# A Seminar on an Antibody Fv against the RBB1NT Domain Protein

## The target and its site

The target was the RBB1NT domain protein, possibly one domain of a longer chain; the domain takes its name from retinoblastoma-binding protein 1.

Target sequence: MRQCKGRYFKDGKFYEFELGYFHQWGSDYEEFEAAPGNFTTAIVELPDGKVITPMANDIQFLTKVL

The binder was an antibody Fv, with its heavy chain called HC and its light chain LC. Residues were numbered sequentially along each chain shown.

Starting design: VH: QVQLKESGPGLVAPSQSLSITCTVSGFSLTNSFINWIRQPPGKGLEWLGMILPKGQTAYNSALKSRLSITKDNSKSQVFLKMNSLQTDDTARYYCARMVNPALYEYFLDYWGQGTLVTVSA VL: DIQMTQTTSSLSASLGDRVTISCRASHDIEKYLNWYQQKPDGTLKLLIYYADKLHSGVPSRFSGSGSGTDYSLTISNLEQEDVATYFCQQWKDSEYTFGGGTKLEIK

Predicted complex (target, then binder):
């Protein structure tokens, strides 16, 4: 699993994490009037076992993939 | 080209509600944050809140009980509602696009011209 | 929330001068700071992001510096078009705050 850092939004605030374990890309679906949206997210496990879904632009990998 | 334009009532009586529409063009509201900022005459800028691409919101905690930000992505419109206006809510109200191209790059790159709202009996 | 202080509210300088505008945060904001220019007609634009990175299309005579709680904007070779009010803005927490602004005039 690739390590990452980033931010996620919860309850009106951004929270930073310095270490997370990237599992996979995911998507969120939001229904808006006449134009529903799909959003690319990351599925990230924090060291305490909590799972968060930051937006793709809100993470940075700590290790490169070759 | 990226543009934002605010449209508001101009004059509002005390205790009434304010409704301002931000109409955007040249980008999608599903990819950008929209922030609301106000500036009382002769004074500085005060952040009011924002709406995220996914429709979640964050607000200035001192004003949170009076504010509501919503959007309609298909109409390219973002709406600000503020309740219980008083004369010190007189200000120029701006909407601005915020982008985050990378984790440490959050900034307001395009601003509307602002709309003046005067709260007067 | 995080308070931003620009202690100099007004600054007067000559064409060609080098000026420095200061901004202080109440908490460590880790370079999560942007600078904006407001022209006399009220129009706003981004100058500097992440404390010291120049936004695309901004003249290189603008530069930013700082870390922790103390930040500054420097304008070299001052030009007439630089007459404006300059605001710092933090984004370390989700409740963004602006400094009070520094109005720059040419004498």
């Amino acid at each position: 699993m690739r390590q990452c850092k980033g931010r996620y939004f919860k309850d009106g605030k951004f929270y930073e994490f310095e270490l997370g374990y990237f599992h996979q890309w995911g998507s969120d679906y939001e229904e808006f009037e006449a134009a529903p949206g799909n959003f690319t997210t990351a599925i990230v496990e924090l060291p305490d076992g909590k799972v968060i879904t930051p937006m793709a632009n809100d993470i940075q990998f700590l290790t490169k993939v070759l | 080209q990226v543009q934002l334009k605010e449209s508001g009532p101009g004059l509002v009586a005390p205790s009434q509600s304010l409704s301002i529409t931000c109409t955007v063009s040249g980008f999608s509201l599903t990819n950008s944050f929209i922030n609301w900022i106000r500036q009382p005459p002769g004074k500085g800028l005060e952040w009011l809140g924002m709406i995220l691409p996914k429709g979640q919101t964050a607000y200035n905690s001192a004003l949170k009980s009076r504010l509501s930000i919503t959007k309609d992505n298909s109409k390219s419109q973002v709406f600000l509602k503020m309740n219980s206006l008083q004369t010190d809510d007189t200000a120029r109200y701006y909407c601005a696009r915020m982008v985050n191209p990378a984790l440490y790059e959050y900034f307001l790159d395009y601003w509307g011209q602002g709309t003046l709202v005067t709260v007067s009996a | 929330d995080i308070q931003m202080t620009q202690t100099t509210s007004s600054l007067s300088a000559s064409l060609g001068d080098r000026v420095t505008i200061s901004c202080r945060a109440s908490h460590d904001i880790e370079k999560y700071l942007n600078w904006y220019q407001q022209k006399p007609d009220g129009t706003l634009k981004l100058l500097i992001y992440y404390a010291d990175k120049l936004h695309s299309g901004v003249p290189s005579r603008f530069s930013g510096s700082g870390s922790g709680t103390d930040y500054s904007l420097t304008i070299s070779n001052l030009e007439q078009e630089d007459v404006a009010t300059y605001f710092c803005q933090q984004w370390k927490d989700s409740e963004y705050t602006f400094g009070g602004g520094t109005k720059l005039e040419i004498k």

The site lay mostly on strands, with some loop residues. It mixed aromatic patches (target Phe9, Phe14, Phe32 and Phe39) with basic residues (target Lys5, Arg7 and Lys13) and acidic ones (target Glu16, Asp28, Glu30 and Asp58). In the starting model, CDR-H2 lay over target Phe9 and Phe14, CDR-H3 met target Lys5, Arg7 and Asp58, and the light chain faced target Glu16.

Everything that follows was computed: a structure prediction model's view of the interface, not a laboratory assay, decided each structure and each label. Each candidate was compared with the running best, which at the outset was the starting design.

## CDR-H1 and its neighbors

The opening candidate carried HC Thr30→Ile, in CDR-H1. It was predicted to be beneficial and became the running best. Thr30 had rested against target Phe39; Ile30 kept that contact and also reached target Phe32 and Gly37. A larger, more hydrophobic side chain probably suited these aromatic neighbors better.

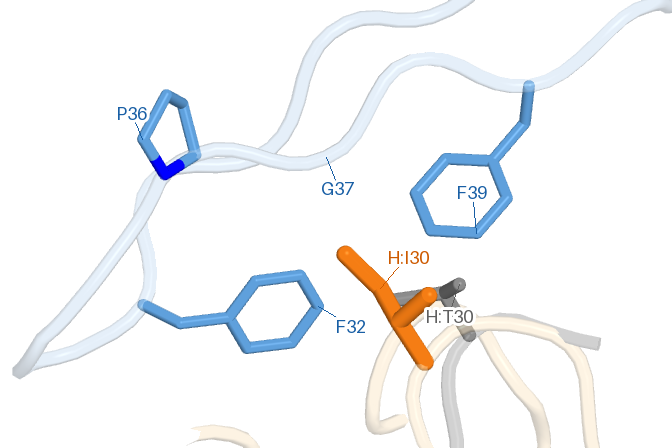
HC Thr30→Ile beside target Phe32, Pro36, Gly37 and Phe39, with the old side chain in gray, the new one in orange and the target's residues in blue. The close-ups each come from a single predicted structure, whose polar contacts are dashed; the text goes by what most predictions agree on, which may be fewer bonds.

Next came HC Asn31→Gly + HC Gln56→Met + LC Ala51→Thr. The combination was predicted to be deleterious, and the running best stood. Asn31 had made only slight contact with target Phe39, and Gly31 made none that lasted. Met56, in CDR-H2, stayed against target Phe9 as Gln56 had, while LC residue 51 was clear of the target in both versions. Meanwhile, HC Ile30 lost target Phe32, which may explain part of the loss, though the three substitutions could not be separated.

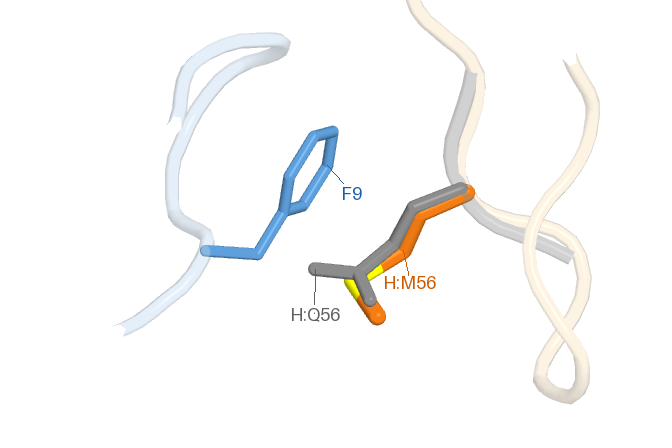
HC Gln56→Met beside target Phe9, with the old binder laid onto the new pose.

The following candidate joined HC Ser32→Ala + HC Phe33→Tyr + HC Gln56→Met. It came out far behind in the prediction and was set aside. Position 32 had no steady target contact before or after. Phe33 had grazed target Phe14; Tyr33 grazed target Arg7, Phe14 and Asp58. Met56 still covered target Phe9. Elsewhere, HC Leu52 gained target Phe14 and HC Tyr106 gained a hydrogen bond to target Arg7, but Ile30 lost target Phe32, and HC Leu103 lost both its packing against target Arg7 and a backbone hydrogen bond with target Asn57. Those losses fit the direction of the result, without showing which substitution was to blame.

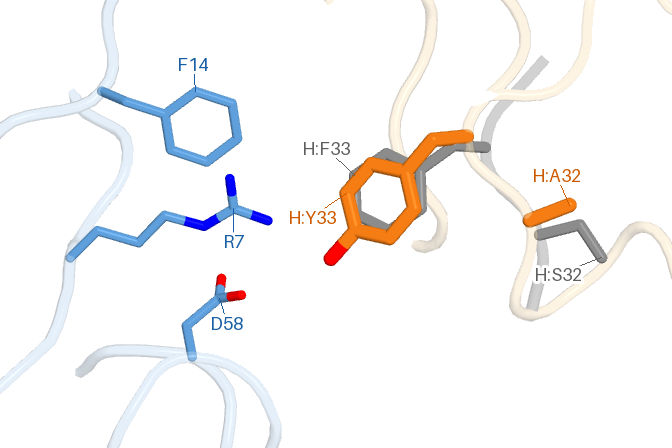
HC Phe33→Tyr and HC Ser32→Ala, with target Arg7, Phe14 and Asp58.

Another candidate combined HC Asn31→Gly + HC Phe33→Tyr + LC Tyr96→Pro. This was a predicted loss, so the running best did not change. Tyr33 now formed a hydrogen bond to target Asp58, and HC Lys54 gained a salt bridge with target Glu30. Against that, Gly31 and LC Pro96 gave up the slight contacts of their predecessors, Ile30 lost target Phe32, HC Leu103 lost target Arg7, and the backbone of HC Asn100 lost its hydrogen bond to target Asn57. The new polar contacts apparently did not make up for the hydrophobic ones that went.

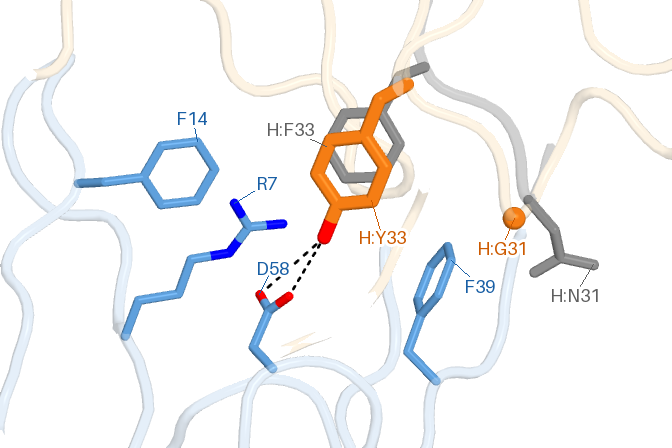
HC Phe33→Tyr and HC Asn31→Gly, with target Arg7, Phe14, Phe39 and Asp58.

## CDR-H3 and the strand edge

One candidate tested a single CDR-H3 substitution, HC Tyr104→Trp. It was predicted to be damaging, and the running best was kept. Tyr104 had lain against target Lys5 and hydrogen-bonded to it. Trp104 still covered target Lys5 and added target Gln60, but the hydrogen bond was gone. Neighboring Leu103 also lost target Ile59, Gln60 and its backbone hydrogen bond with target Asn57. The bulkier ring may have gained its own contact at its neighbor's expense.

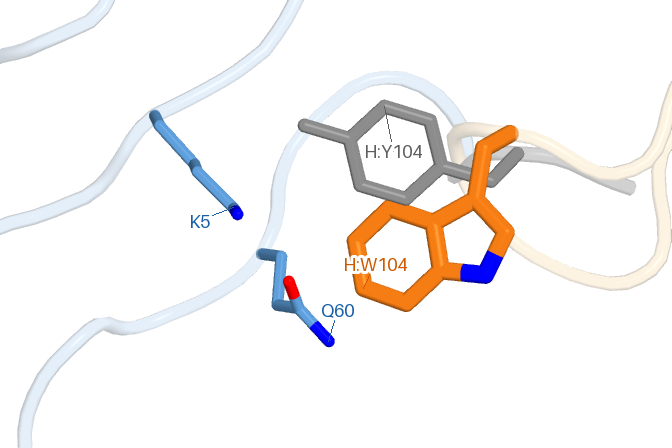
HC Tyr104→Trp, with target Lys5 and Gln60.

Then came HC Ile30→Phe + HC Leu103→Gly + LC Tyr32→Phe. The prediction turned strongly against it, leaving the running best in place. Before the change, Ile30 touched target Phe32, Gly37 and Phe39; Leu103 spanned target residues from Lys5 to Arg7 and from Asp58 to Gln60; and LC Tyr32, in CDR-L1, hydrogen-bonded to target Glu16. The model gave no trustworthy arrangement for the new side chains. Glycine has no side chain to replace leucine's broad hydrophobic contact, a likely contributor, but the bundle hid each substitution's share.

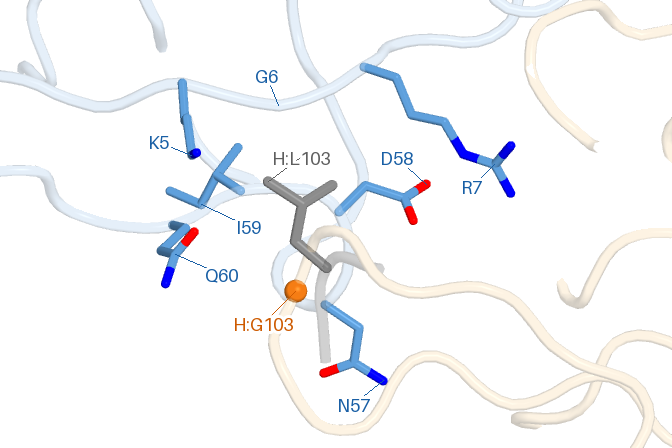
HC Leu103→Gly, with target Lys5, Gly6, Arg7, Asn57, Asp58, Ile59 and Gln60.

## CDR-H2 over the aromatic patch

This candidate brought together HC Phe33→Trp + HC Leu52→Met + HC Ala58→Ile. It was predicted to be highly deleterious and was not carried forward. Leu52 and Ala58 had both rested on target Phe9, and Phe33 had only brushed target Phe14. How the replacements would sit could not be said with any confidence. Extra bulk at positions 33 and 58 may have crowded the surface, though that remained a guess.

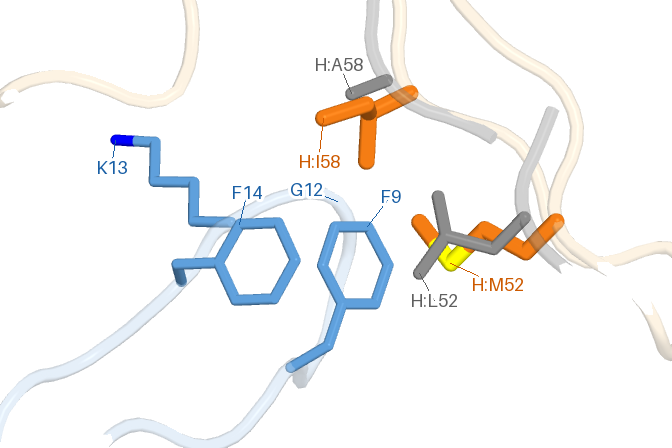
HC Leu52→Met and HC Ala58→Ile near target Phe9, Gly12, Lys13 and Phe14, with the variant laid onto the earlier design's pose.

HC Ile30→Leu + HC Ala58→Val + LC Ser94→Tyr made up the next candidate. It fell far behind in the prediction, and the running best held. Ile30 had touched target Phe32, Gly37 and Phe39, and Ala58 target Phe9. LC Ser94, in CDR-L3, had hydrogen-bonded to the backbone of target Phe14. Again the model offered no dependable placement for the new residues. Tyrosine is far larger than serine, so crowding near target Phe14 was plausible, but no single substitution could be blamed.

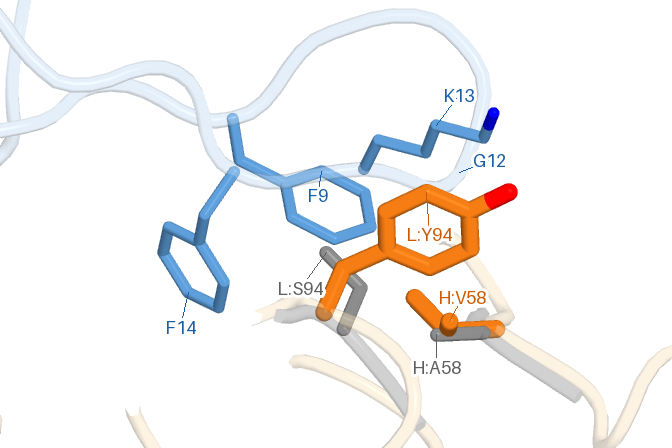
LC Ser94→Tyr and HC Ala58→Val near target Phe9, Gly12, Lys13 and Phe14, with the variant laid onto the earlier design's pose.

The candidate after that contained HC Ile30→Thr + HC Lys54→Arg + HC Tyr106→Arg. A large predicted loss followed, and the running best was retained. Thr30 restored the starting residue. Lys54 had formed a salt bridge with target Asp28 while lying against target Glu30 and Phe39, and Tyr106 had covered target Arg7 and hydrogen-bonded to target Asp58. The new contacts could not be read reliably. Arg106 would place a positive charge near target Arg7, so repulsion may have contributed.

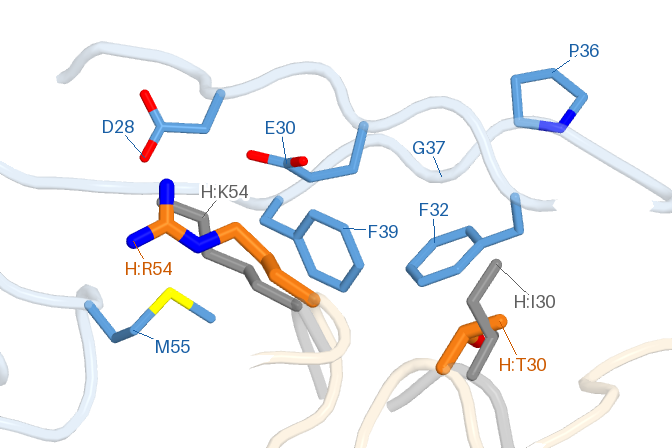
HC Lys54→Arg and HC Ile30→Thr near target Asp28, Glu30, Phe32, Pro36, Gly37, Phe39 and Met55, with the variant laid onto the earlier design's pose.

## The light chain and CDR-H2

Here the substitutions were HC Asn31→Gly + LC Tyr32→Arg + LC Tyr96→Pro. Together they were predicted to be advantageous, and the candidate became the running best. LC Tyr32 had packed against target Glu16 with a hydrogen bond; LC Arg32 formed a salt bridge with it instead. Gly31 and LC Pro96 lost only slight contacts. HC Leu52 gained target Phe14 and HC Tyr106 a hydrogen bond to target Arg7, while HC Leu103 lost target Arg7, and both Leu103 and Asn100 lost backbone hydrogen bonds involving target Asn57. Opposite charges at LC residue 32 and target Glu16 offered a reasonable explanation, though not an isolated one.

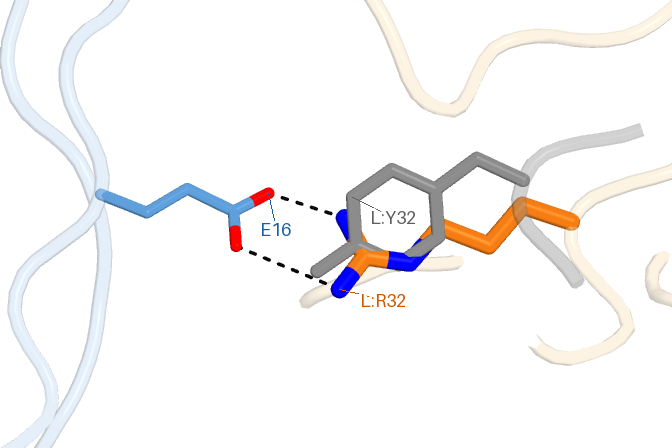
LC Tyr32→Arg, with target Glu16.

From that design, a candidate took on HC Phe33→Tyr + HC Gln56→Met + LC Trp91→Val. The combination was predicted to be neutral, so the running best stayed as it was. Phe33 no longer had a steady contact, and Tyr33 only grazed target Phe14 and Asp58. Met56 remained on target Phe9, and LC residue 91 was free of the target either way. HC Lys54 gained target Met55 and a salt bridge with target Glu30, and LC Ser94 gained target Lys13. The contacts did not show why these additions brought no net gain.

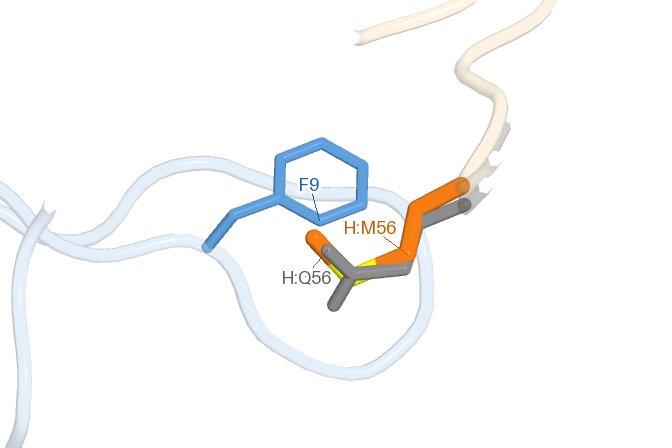
HC Gln56→Met, with target Phe9.

HC Gln56→Met was then tried alone. On its own it was predicted to be deleterious, and the running best was unchanged. Both Gln56 and Met56 lay against target Phe9, with no other contact change to account for the loss. Something in the preceding bundle may have offset it, but which partner did so was unresolved.

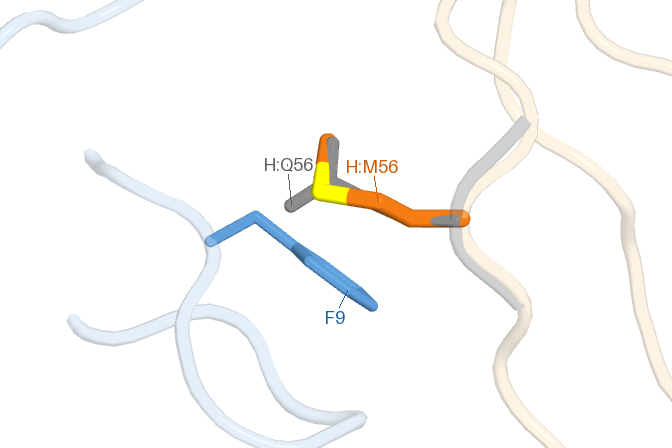
HC Gln56→Met as a single substitution, with target Phe9.

## The center of the heavy-chain surface

The next candidate carried HC Leu52→Glu, in CDR-H2. It was predicted to be severely damaging, and the running best remained. Leu52 had bridged target Phe9 and Phe14; Glu52 kept only Phe9. HC Met50 picked up target Phe9 and HC Ala58 target Gly12, without rescuing the candidate. A charged side chain is a poor replacement for leucine between two aromatic rings, which probably drove the loss.

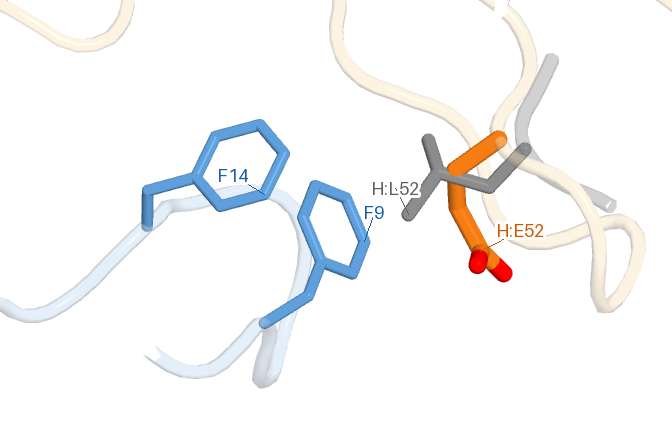
HC Leu52→Glu, with target Phe9 and Phe14.

A further candidate combined HC Pro53→Phe + HC Asn100→Arg + HC Ala102→Val. It came out behind in the prediction and was dropped. Phe53 extended Pro53's contact with target Phe39 to target Glu30 and Met55. Asn100 had hydrogen-bonded to target Asp58 and to the backbone of target Asn57; Arg100 made a salt bridge with target Asp58 and hydrogen bonds to Asn57, but sat near target Arg7. Val102 grazed target Asn57 much as Ala102 had. HC Ile30, Phe33 and Lys54 gained contacts too, while Leu103 lost target Gln60. Repulsion between Arg100 and target Arg7 may have outweighed the gains.

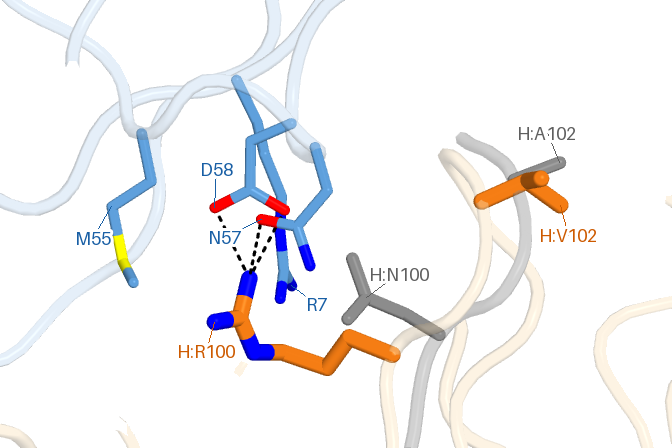
HC Asn100→Arg and HC Ala102→Val, with target Arg7, Met55, Asn57 and Asp58.

HC Ser32→Ala + HC Phe33→Ile + HC Gly55→Asn followed. The trio was predicted to be beneficial and became the running best. Phe33 had lacked a steady contact, whereas Ile33 rested on target Met55. Residue 32 stayed away from the target, and residue 55 exchanged a slight touch on target Phe32 for one on target Glu30. HC Ile30 gained target Gly37, and framework residue HC Lys71 gained a salt bridge with target Glu30. HC Lys54 gave up its packing against Glu30 but hydrogen-bonded to it through its backbone. The match between two hydrophobic side chains, Ile33 and target Met55, may have helped, but the credit belonged to the trio.

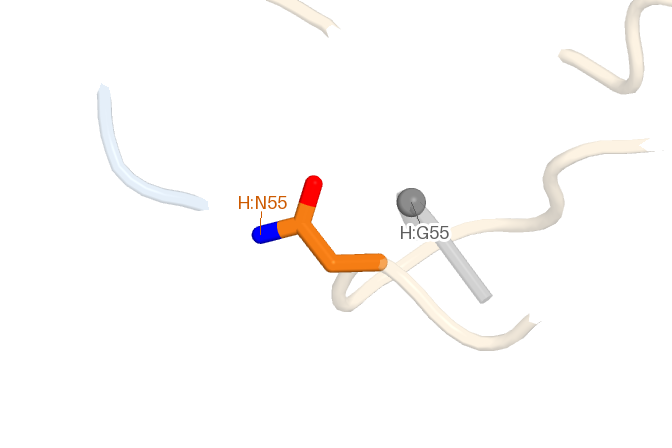
HC Gly55→Asn, with no target residue close enough to be drawn.

## CDR-H3 and CDR-L1

HC Tyr106→Leu was tested by itself. It was a predicted loss, and the running best was kept. Leu106 still covered target Arg7, as Tyr106 had, but neighboring Tyr104 moved its contact from target Lys5 to target Glu16. Losing an aromatic ring beside a positively charged arginine may have weakened the fit.

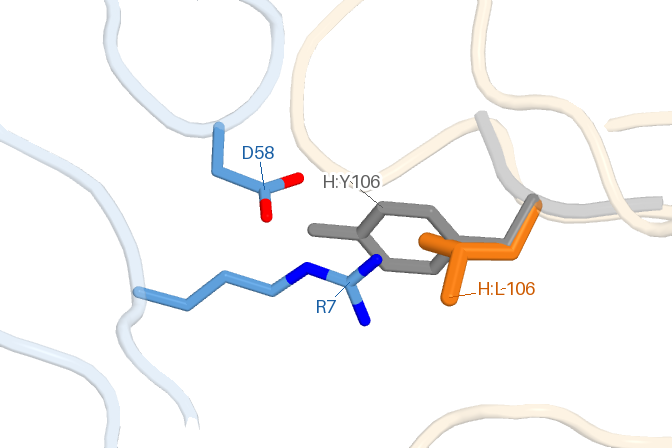
HC Tyr106→Leu, with target Arg7 and Asp58.

The next candidate made one change, HC Leu103→Arg. It was predicted to be strongly deleterious, and the running best stood. Leu103 had lain across target Lys5, Gly6, Asp58 and Gln60. Arg103 kept Lys5 and Gly6 and formed salt bridges with target Glu16 and Glu18, yet its positive charge also sat close to that of Lys5, and HC Tyr104 lost its contact there. Repulsion from target Lys5 may have outweighed the new attractions.

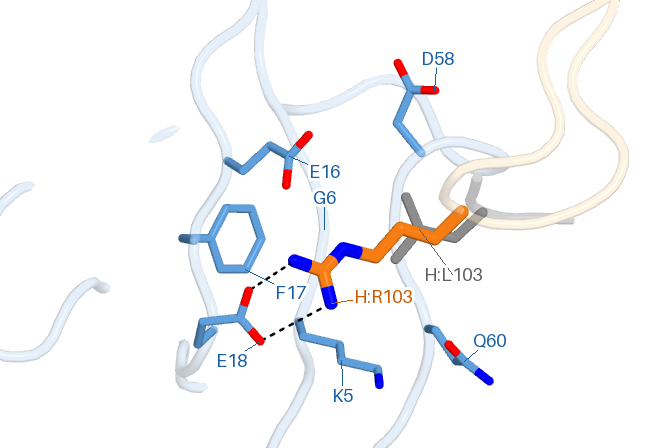
HC Leu103→Arg, with target Lys5, Gly6, Glu16, Phe17, Glu18, Asp58 and Gln60.

LC Arg32→Ser returned the focus to CDR-L1. The prediction was heavily unfavorable, and the substitution was not kept. Arg32's salt bridge with target Glu16 vanished, and Ser32 had no steady contact to replace it. HC Leu103 and Tyr106 gained contacts around target Asn57, Asp58 and Ile59, while HC Tyr104 lost target Lys5. Serine is short and uncharged, so the missing charge pair was the likeliest cause.

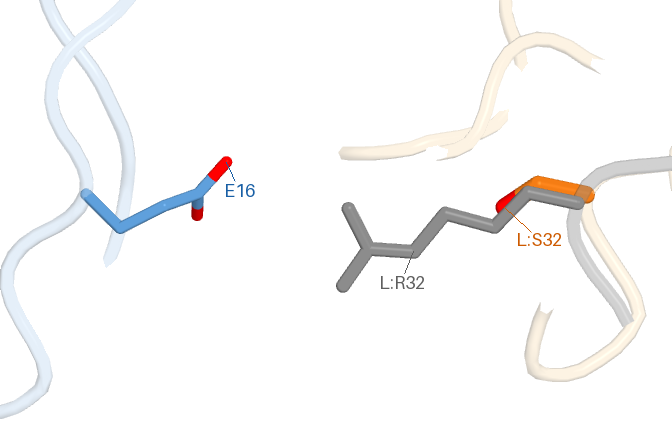
LC Arg32→Ser, with target Glu16.

## The best design and what this target wants

The overall best was the candidate with HC Ser32→Ala + HC Phe33→Ile + HC Gly55→Asn, built on the earlier gains at HC Thr30→Ile and HC Asn31→Gly + LC Tyr32→Arg + LC Tyr96→Pro. It was predicted to be far better than the starting design, with moderate confidence in its modeled interface.

Final design: VH: QVQLKESGPGLVAPSQSLSITCTVSGFSLIGAIINWIRQPPGKGLEWLGMILPKNQTAYNSALKSRLSITKDNSKSQVFLKMNSLQTDDTARYYCARMVNPALYEYFLDYWGQGTLVTVSA VL: DIQMTQTTSSLSASLGDRVTISCRASHDIEKRLNWYQQKPDGTLKLLIYYADKLHSGVPSRFSGSGSGTDYSLTISNLEQEDVATYFCQQWKDSEPTFGGGTKLEIK

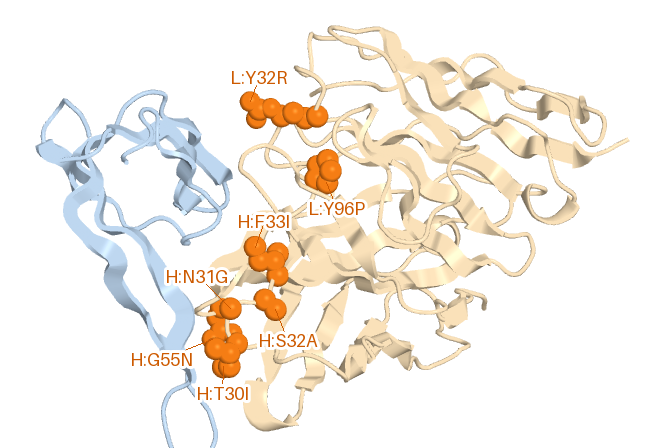
The whole final complex, with the target in pale blue, the binder in pale orange and the side chains that differ from the start as orange spheres.

The predictions favored a hydrophobic heavy-chain center. Leucine at HC 52 suited target Phe9 and Phe14, and glutamate there was strongly disfavored. Isoleucine at HC 30 improved on threonine near target Phe32, Gly37 and Phe39; leucine and phenylalanine failed there only within bundles, so they were not judged alone. Isoleucine at HC 33 looked promising against target Met55, again only as part of a group. Glutamine at HC 56 was favored over methionine when tested alone, for reasons the contacts did not reveal. Keeping alanine at HC 58 was the cautious choice, since larger residues appeared only in failed combinations.

In CDR-H3, the predictions favored leucine at 103 and tyrosine at 104 and 106. Added positive charge near target Lys5 and Arg7 looked risky: arginine at 103 failed alone, and arginine at 100 and 106 failed in company. Positive charge was better placed facing the target's acids, with HC Lys54 toward Asp28 and LC Arg32 toward Glu16. Arginine at LC 32 was clearly favored over serine, while its advantage over tyrosine was seen only in a bundle.